# Reading an antibody interface with a DUF1931 family protein

The target is a DUF1931 family protein from Alphaproteobacteria, or possibly one domain of it. The site combines a positively charged helix near the N-terminus, the loop that follows it, and a lysine-bearing loop near the C-terminus.

Target sequence: MEKLFRRTGDLVLDKSDLKRLEDFLHGKVGDLVIRGEANAKANNLEVIRPWDLPITKGLQETIHRFRAANADLQLTDYFSGLVGSPPSDLAIGDEAQARFPEIAGGLSFALAETFKILDPKLKNPTTQDWDRAYRVFELLL

The binder is an antibody Fv, with VH and VL each numbered sequentially.

Starting design: VH: QVQLVQSGAEVKKPGASVKVSCKASGYTFTDYSTHWVRQAPGQGLEWMGYIDPEISYTKYNEKFRGKATMTSDTSASTAYMELSSLRSDDTAVYYCARDDGNDWLPLYWGQGTTVTVSS VL: DIVMTQSPSTLSASVGDRVTITCKASQDIDDYLAWYQQKPGKAPKLLISDASTLQSGVPSRFSGSGSGTEFTLTISSLQPDDFATYFCQQLRGWPFTFGQGTKLEIK

Modelled complex:
Amino acid sequence: MEKLFRRTGDLVLDKSDLKRLEDFLHGKVGDLVIRGEANAKANNLEVIRPWDLPITKGLQETIHRFRAANADLQLTDYFSGLVGSPPSDLAIGDEAQARFPEIAGGLSFALAETFKILDPKLKNPTTQDWDRAYRVFELLL
Amino acid sequence: QVQLVQSGAEVKKPGASVKVSCKASGYTFTDYSTHWVRQAPGQGLEWMGYIDPEISYTKYNEKFRGKATMTSDTSASTAYMELSSLRSDDTAVYYCARDDGNDWLPLYWGQGTTVTVSS
Amino acid sequence: DIVMTQSPSTLSASVGDRVTITCKASQDIDDYLAWYQQKPGKAPKLLISDASTLQSGVPSRFSGSGSGTEFTLTISSLQPDDFATYFCQQLRGWPFTFGQGTKLEIK
């Protein structure tokens, strides 16, 4: 995990930052599942499919970057344990469930880039830096 | 024993380029970043940037972006810094330094390379 | 950029003196500060990291203190080997900037 932020954003995350990251990822994957459920219901489906998840072009691009970097980072198991199976009224299809680790990886890349865009000089994010980043994601997701 | 040995002094004319080498020994080259720091005559120190040789990633002080190019050769355990379009105010001692691997703290330093730019 | 300002620029002292060098940051850098010693014609040597952590092999007469914006390097009993130029460096934010240096001279 530390390598991802060092190499993507020139950032150092401490233990409290890692906790903030984990809460962010858990919350955002949960939000995607809530919206995926609504999309599946709108199409009269009983199962959430991968394309019911509202993944933006930007997030898909950071998912691609994560896939490319993951050979060295090897974070798939970490993200699988972290995001697990979010609660849903509908069943989450196997193919949708299988995407959650890479979605978490893509969100992590997007977060690191967001810190860098907001403050190119940032090394150790403060609470204020985290709040600014969260506000960006609230506007776009 | 960690050691960084830099290439010898260079005298160049304005407009030329110079490439300084920094050969590392006593550690796994790809486990640590290499920083470059300059010191103009009678002046303080200026951090120029670093290279992570494992992924060939570079970060520059924006003051030196376009002036300096940092590269590495992992098979030779050597970092390089090239200065282009030399001017008289590029005259300085240029140091390489290995960091601590965690916090980008320069810890082990090369002996310095004097680059003199004069007509 | 975070500006690091050292004082004094030059300090004259005698062997056995207690000397203090200060470094002021233009913004809060927590404790992300290093101190270096540099002798003429040689590379800087790291003395102290994280404002107060003494590096291995550095004599205990060297100490660092401070946090936020003001930092000090203290040499409790000056030795002949300590006449050098001293630099602080902040590692809070990019680019990592140095103070302009303090030259410690024999009186």

All structures and binding effects here are computed predictions, not laboratory measurements.

In the starting model, CDR-H2 of VH meets target R7 and D10, while VL lies along target K121 to N124 and also reaches D10. VH W104, in CDR-H3, spans both regions. Each variant is built on and compared with the current lead, the best design so far.

## The VL aromatics and CDR-H2

The first variant pairs VL Y32→F with VL W94→P, and the result is a predicted loss. In the starting design, VL Y32 of CDR-L1 rests against target N124. VL W94 of CDR-L3 lies against target D10, K121 and K123 and hydrogen-bonds to the backbones of D10 and K121. The variant cannot be placed reliably on the target. Proline lacks both the large ring and a backbone NH, making it the likelier cause, but the edits are not tested separately.

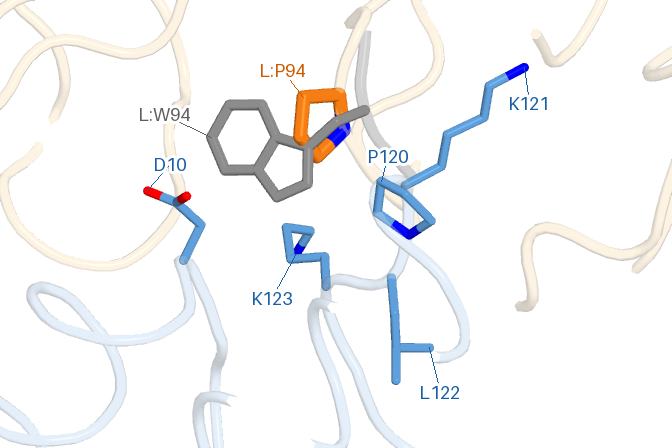
VL W94→P, overlaid on the earlier pose near target D10 and P120 to K123, with the old side chain gray, the new one orange and target residues blue. Each close-up shows one of several predicted models, with close polar atoms joined by dashes; only those that persist from model to model count as bonds in the text.

VH D52→M also brings a predicted loss. This CDR-H2 aspartate forms a salt bridge with target R7, which neutral methionine cannot do. The missing charge is a plausible explanation, although the model yields no dependable pose in which to check it.

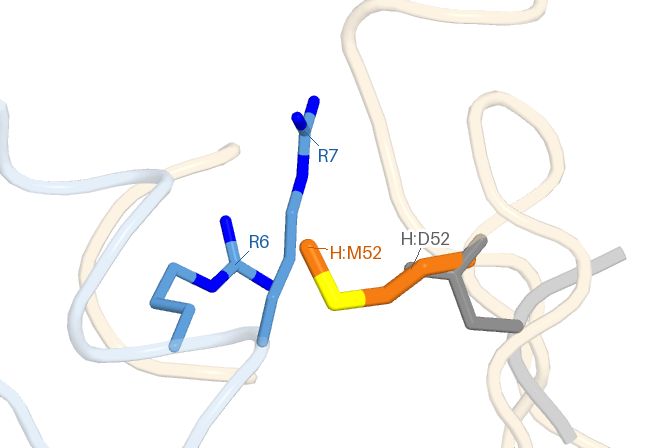
VH D52→M beside target R6 and R7.

VH Y57→K gives a large predicted gain and becomes the current lead. The tyrosine leans on target D10 and hydrogen-bonds to it; the lysine forms a salt bridge with D10 and lies along target R7. Lysine probably suits this spot because its charged tip complements the carboxylate while its hydrocarbon stem supplies packing. Elsewhere, VL W94 adds a hydrogen bond to the backbone of target L122.

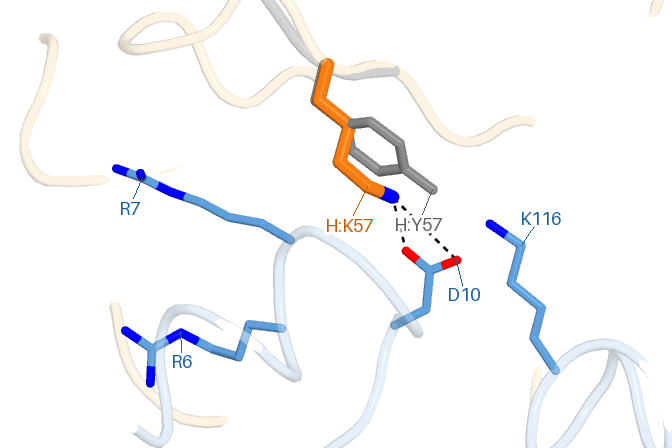
VH Y57→K with target R6, R7, D10 and K116.

With VH I55→L comes a predicted loss. Both isomers rest on target R7. VH E54 picks up a salt bridge with target K3, while VL W94 loses its bond to target L122. Moving the side chain's branch point may shift how CDR-H2 sits, but the contacts offer no clear explanation.

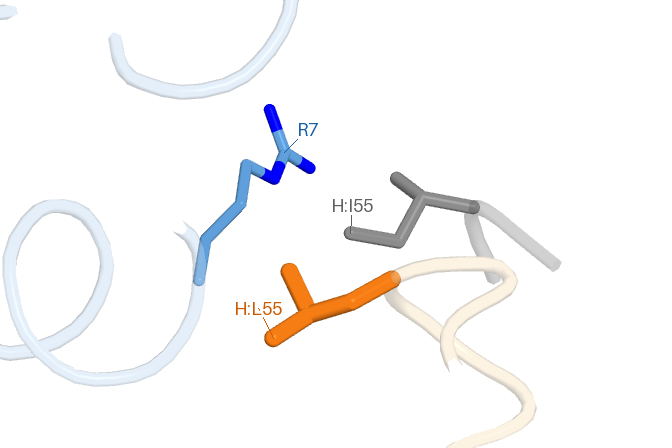
VH I55→L next to target R7.

VH Y50→N produces a predicted loss. The tyrosine hydrogen-bonds to target D10, whereas asparagine makes no consistent contact, and the bond from VL W94 to target L122 again disappears. Asparagine can form hydrogen bonds too, but it is probably too short to reach from here.

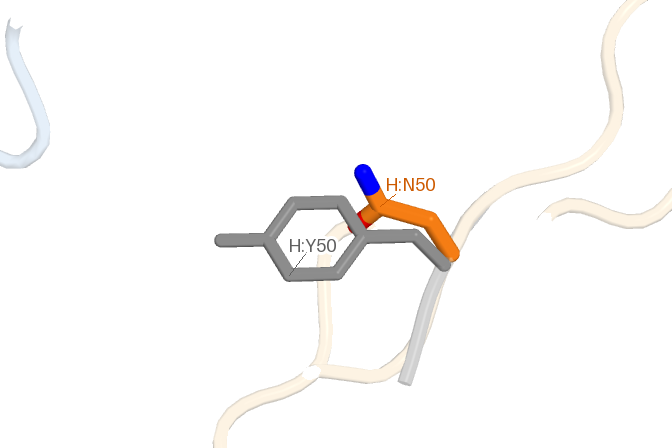
VH Y50→N, with the old binder overlaid on the new pose and no target residue near enough to draw.

## VL beside target K123 and N124

VL Y32→W leaves predicted binding about the same, so the current lead keeps its tyrosine. Either ring sits against target N124, which suggests that extra aromatic surface finds little more to do here.

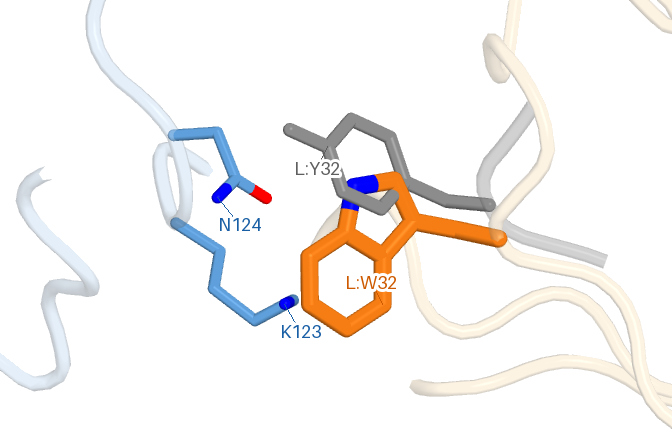
VL Y32→W near target K123 and N124.

For VL F96→H, the outcome is a predicted loss. This CDR-L3 phenylalanine presses against target K123, and histidine replaces that packing with a hydrogen bond. The backbone of VH D103 also bonds to K123, while VL W94 lets go of target L122. Much of a lysine is hydrocarbon, so a nonpolar neighbour may serve better than a polar one that must shed water to make its bond.

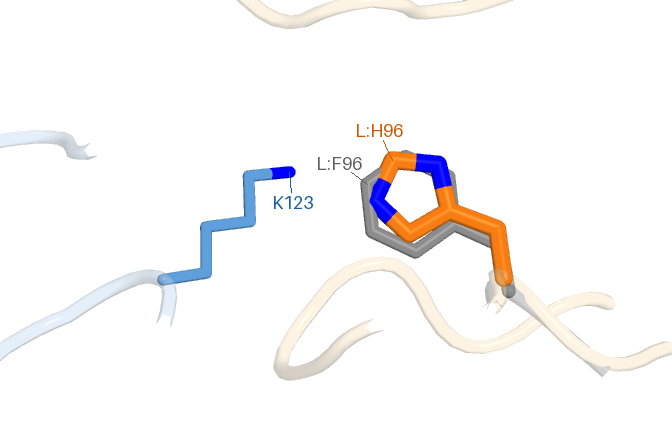
VL F96→H beside target K123.

## CDR-H3 and the loops around it

Combining VH I55→Y with VH G101→R leads to a predicted loss. The tyrosine retains isoleucine's packing against target R7 and adds a hydrogen bond. In CDR-H3, the glycine only grazes target R6, while the arginine bonds to it through its own backbone. VH E54 gains a salt bridge with target K3, and VL W94 loses its bond to target L122. Added bulk or a positive charge near target R6 might outweigh the new contacts, but neither edit can be singled out.

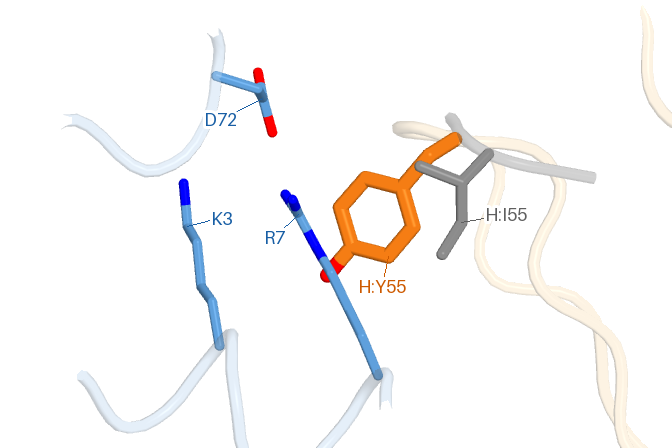
VH I55→Y with target K3, R7 and D72.

VH W104→E together with VL R92→S causes a large predicted loss. In the current lead, the tryptophan covers target R6, D10, L11, V12 and K123, and the CDR-L3 arginine lies against target N124 and bonds to its backbone. No trustworthy pose emerges for the variant. Both edits remove packing surface, and glutamate would bring negative charge near target D10, so either or both could be responsible.

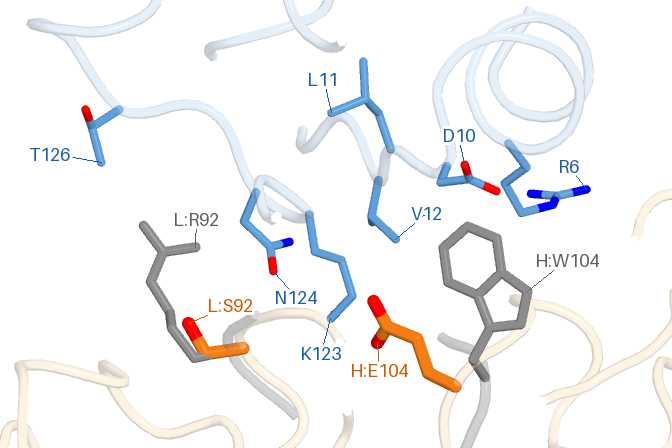
VH W104→E and VL R92→S, overlaid on the earlier pose with target R6, D10, L11, V12, K123, N124 and T126.

The variant carrying VH E54→L and VH N102→D shows a predicted loss. Leucine still touches target R7 but gives up glutamate's salt bridge to it, and the bond from VL W94 to target L122 goes too. VH position 102 only brushes target R6 and V12, before and after. The salt bridge may be worth more than relief from the like charge of nearby target D72, though the paired edit leaves this uncertain.

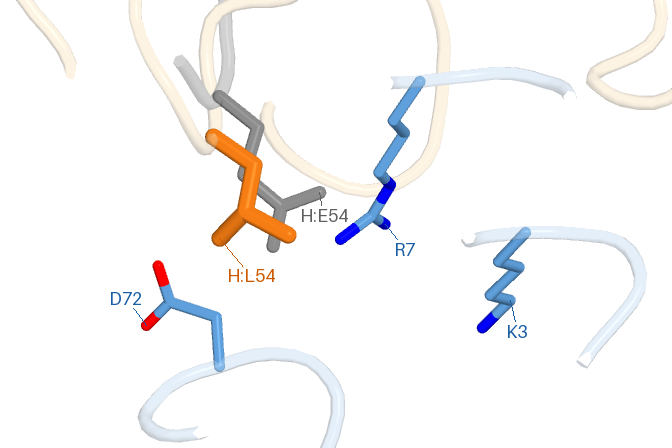
VH E54→L among target K3, R7 and D72.

VH N102→E with VL Y32→K yields a predicted gain, and both edits pass into the current lead. Where asparagine skims target R6 and V12, glutamate hydrogen-bonds to R6 through its own backbone. The lysine keeps only faint contact with target N124, where tyrosine packs, and VH D103 gains a salt bridge with target K123. Negative charge may suit the basic helix, or CDR-H3 may settle differently, but the credit belongs to the pair.

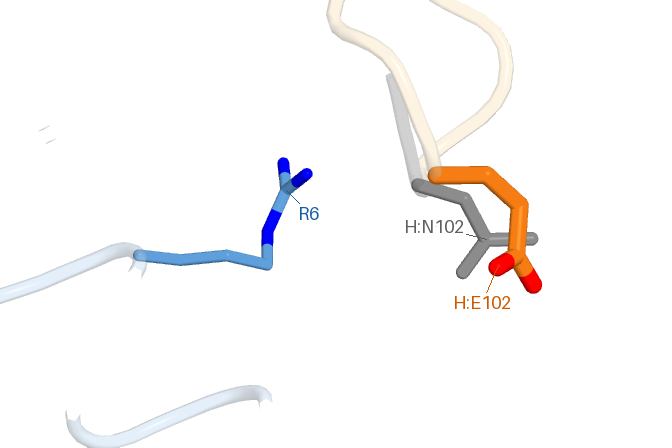
VH N102→E next to target R6.

## CDR-L3 and VH W104 along the target's lysine loop

Making VL R92→Y and VL W94→Y together results in a predicted loss. At VL position 92, the packing and hydrogen bond with target N124 give way to glancing contact with target K123, N124 and T126. VL Y94 preserves the tryptophan's contacts and also touches target L122. Across the interface, VH K57 loses the hydrogen bonds it makes in the current lead to the backbones of target R6 and R7. The local changes point toward VL position 92, without isolating it.

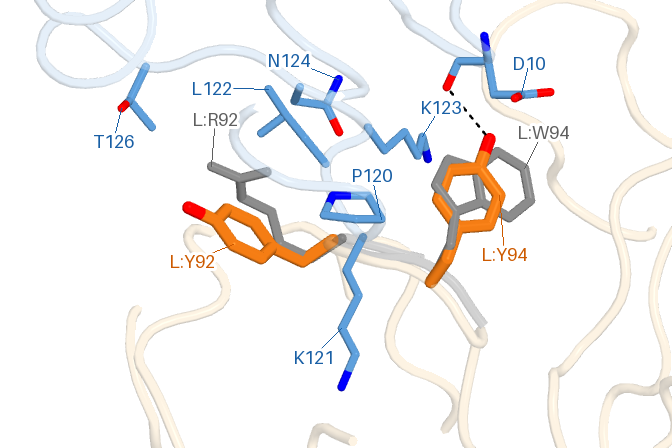
VL R92→Y and VL W94→Y with target D10, P120 to N124, and T126.

VH W104→Y makes no appreciable difference to predicted binding and is not carried forward. Of the tryptophan's broad footprint, tyrosine keeps only target V12. VH K57 also loses its bonds to the target backbone, and VL R92 its packing against target N124. In exchange, salt bridges join VH E54 to target K3 and VL R92 to target D129, and VH D103 hydrogen-bonds to target N124. These polar contacts may offset what is lost.

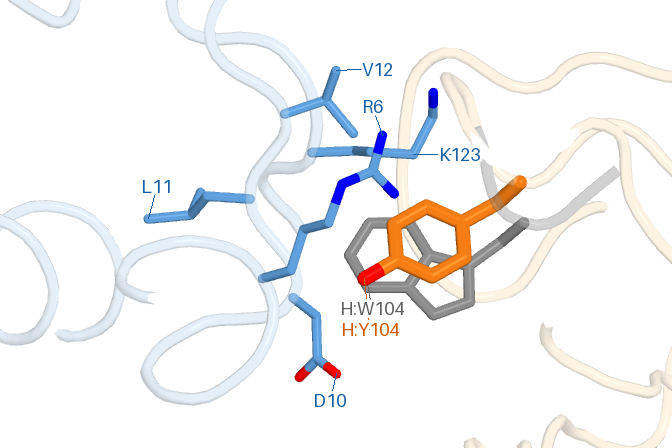
VH W104→Y with target R6, D10, L11, V12 and K123.

VL F96→L is predicted to be about neutral, and the phenylalanine stays. Both side chains lie against target K123. Set beside the histidine variant, this suggests that nonpolar character matters more here than a ring.

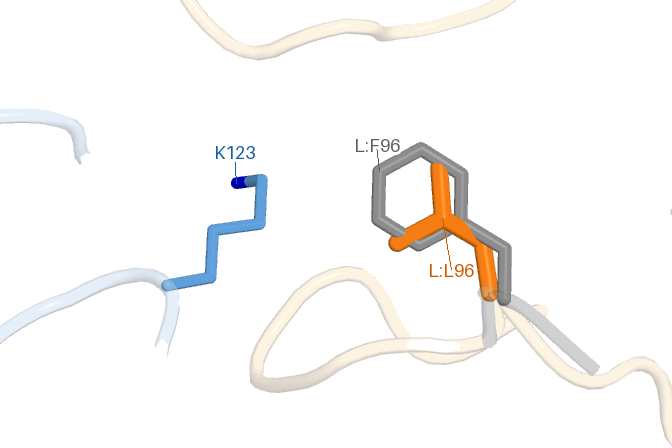
VL F96→L next to target K123.

VL G93→R delivers a predicted gain and joins the current lead. Glycine hardly reaches target K121 and K123, whereas arginine lies along K121 and forms a salt bridge with target D119. Its length probably lets it reach an acidic partner in an otherwise basic loop.

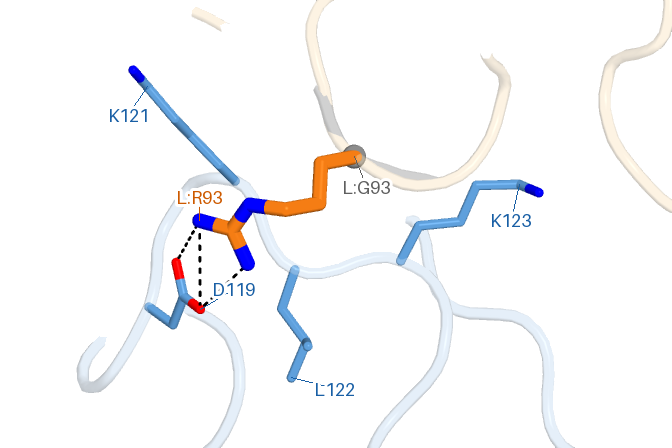
VL G93→R with target D119, K121, L122 and K123.

## The interface as a whole

The best design overall carries VH Y57→K, VH N102→E, VL Y32→K and VL G93→R, for a large predicted gain over the start and a confidently modelled interface.

Final design: VH: QVQLVQSGAEVKKPGASVKVSCKASGYTFTDYSTHWVRQAPGQGLEWMGYIDPEISKTKYNEKFRGKATMTSDTSASTAYMELSSLRSDDTAVYYCARDDGEDWLPLYWGQGTTVTVSS VL: DIVMTQSPSTLSASVGDRVTITCKASQDIDDKLAWYQQKPGKAPKLLISDASTLQSGVPSRFSGSGSGTEFTLTISSLQPDDFATYFCQQLRRWPFTFGQGTKLEIK

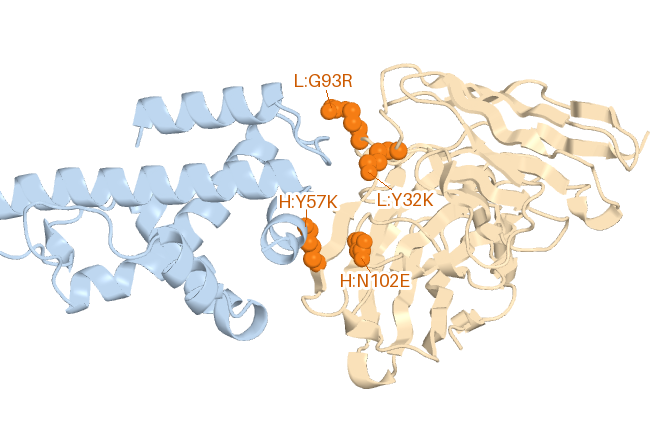
The final complex, with the target pale blue, the binder pale orange and side chains that differ from the start as orange spheres.

The predictions favor charges matched to their local partners. Long, positive side chains suit VH 57, which joins VH Y50 and K59 around target D10, and VL 93, which reaches target D119. Acidic VH E54, VH D103 and VL D1 meet target R7, K123 and K121, respectively. Aspartate is preferred to methionine at VH 52, although its salt bridge is absent from the final model. VH E102 and VL K32 are supported only as a pair.

For packing, the predictions favor an aromatic at VH 104, isoleucine at VH 55 and a nonpolar residue at VL 96. They also support keeping VL R92 and W94 against the target backbone, though that evidence comes from paired edits. They disfavor shortening VH Y50, stripping the acids from CDR-H2, and trading the nonpolar contact between VL 96 and target K123 for a hydrogen bond.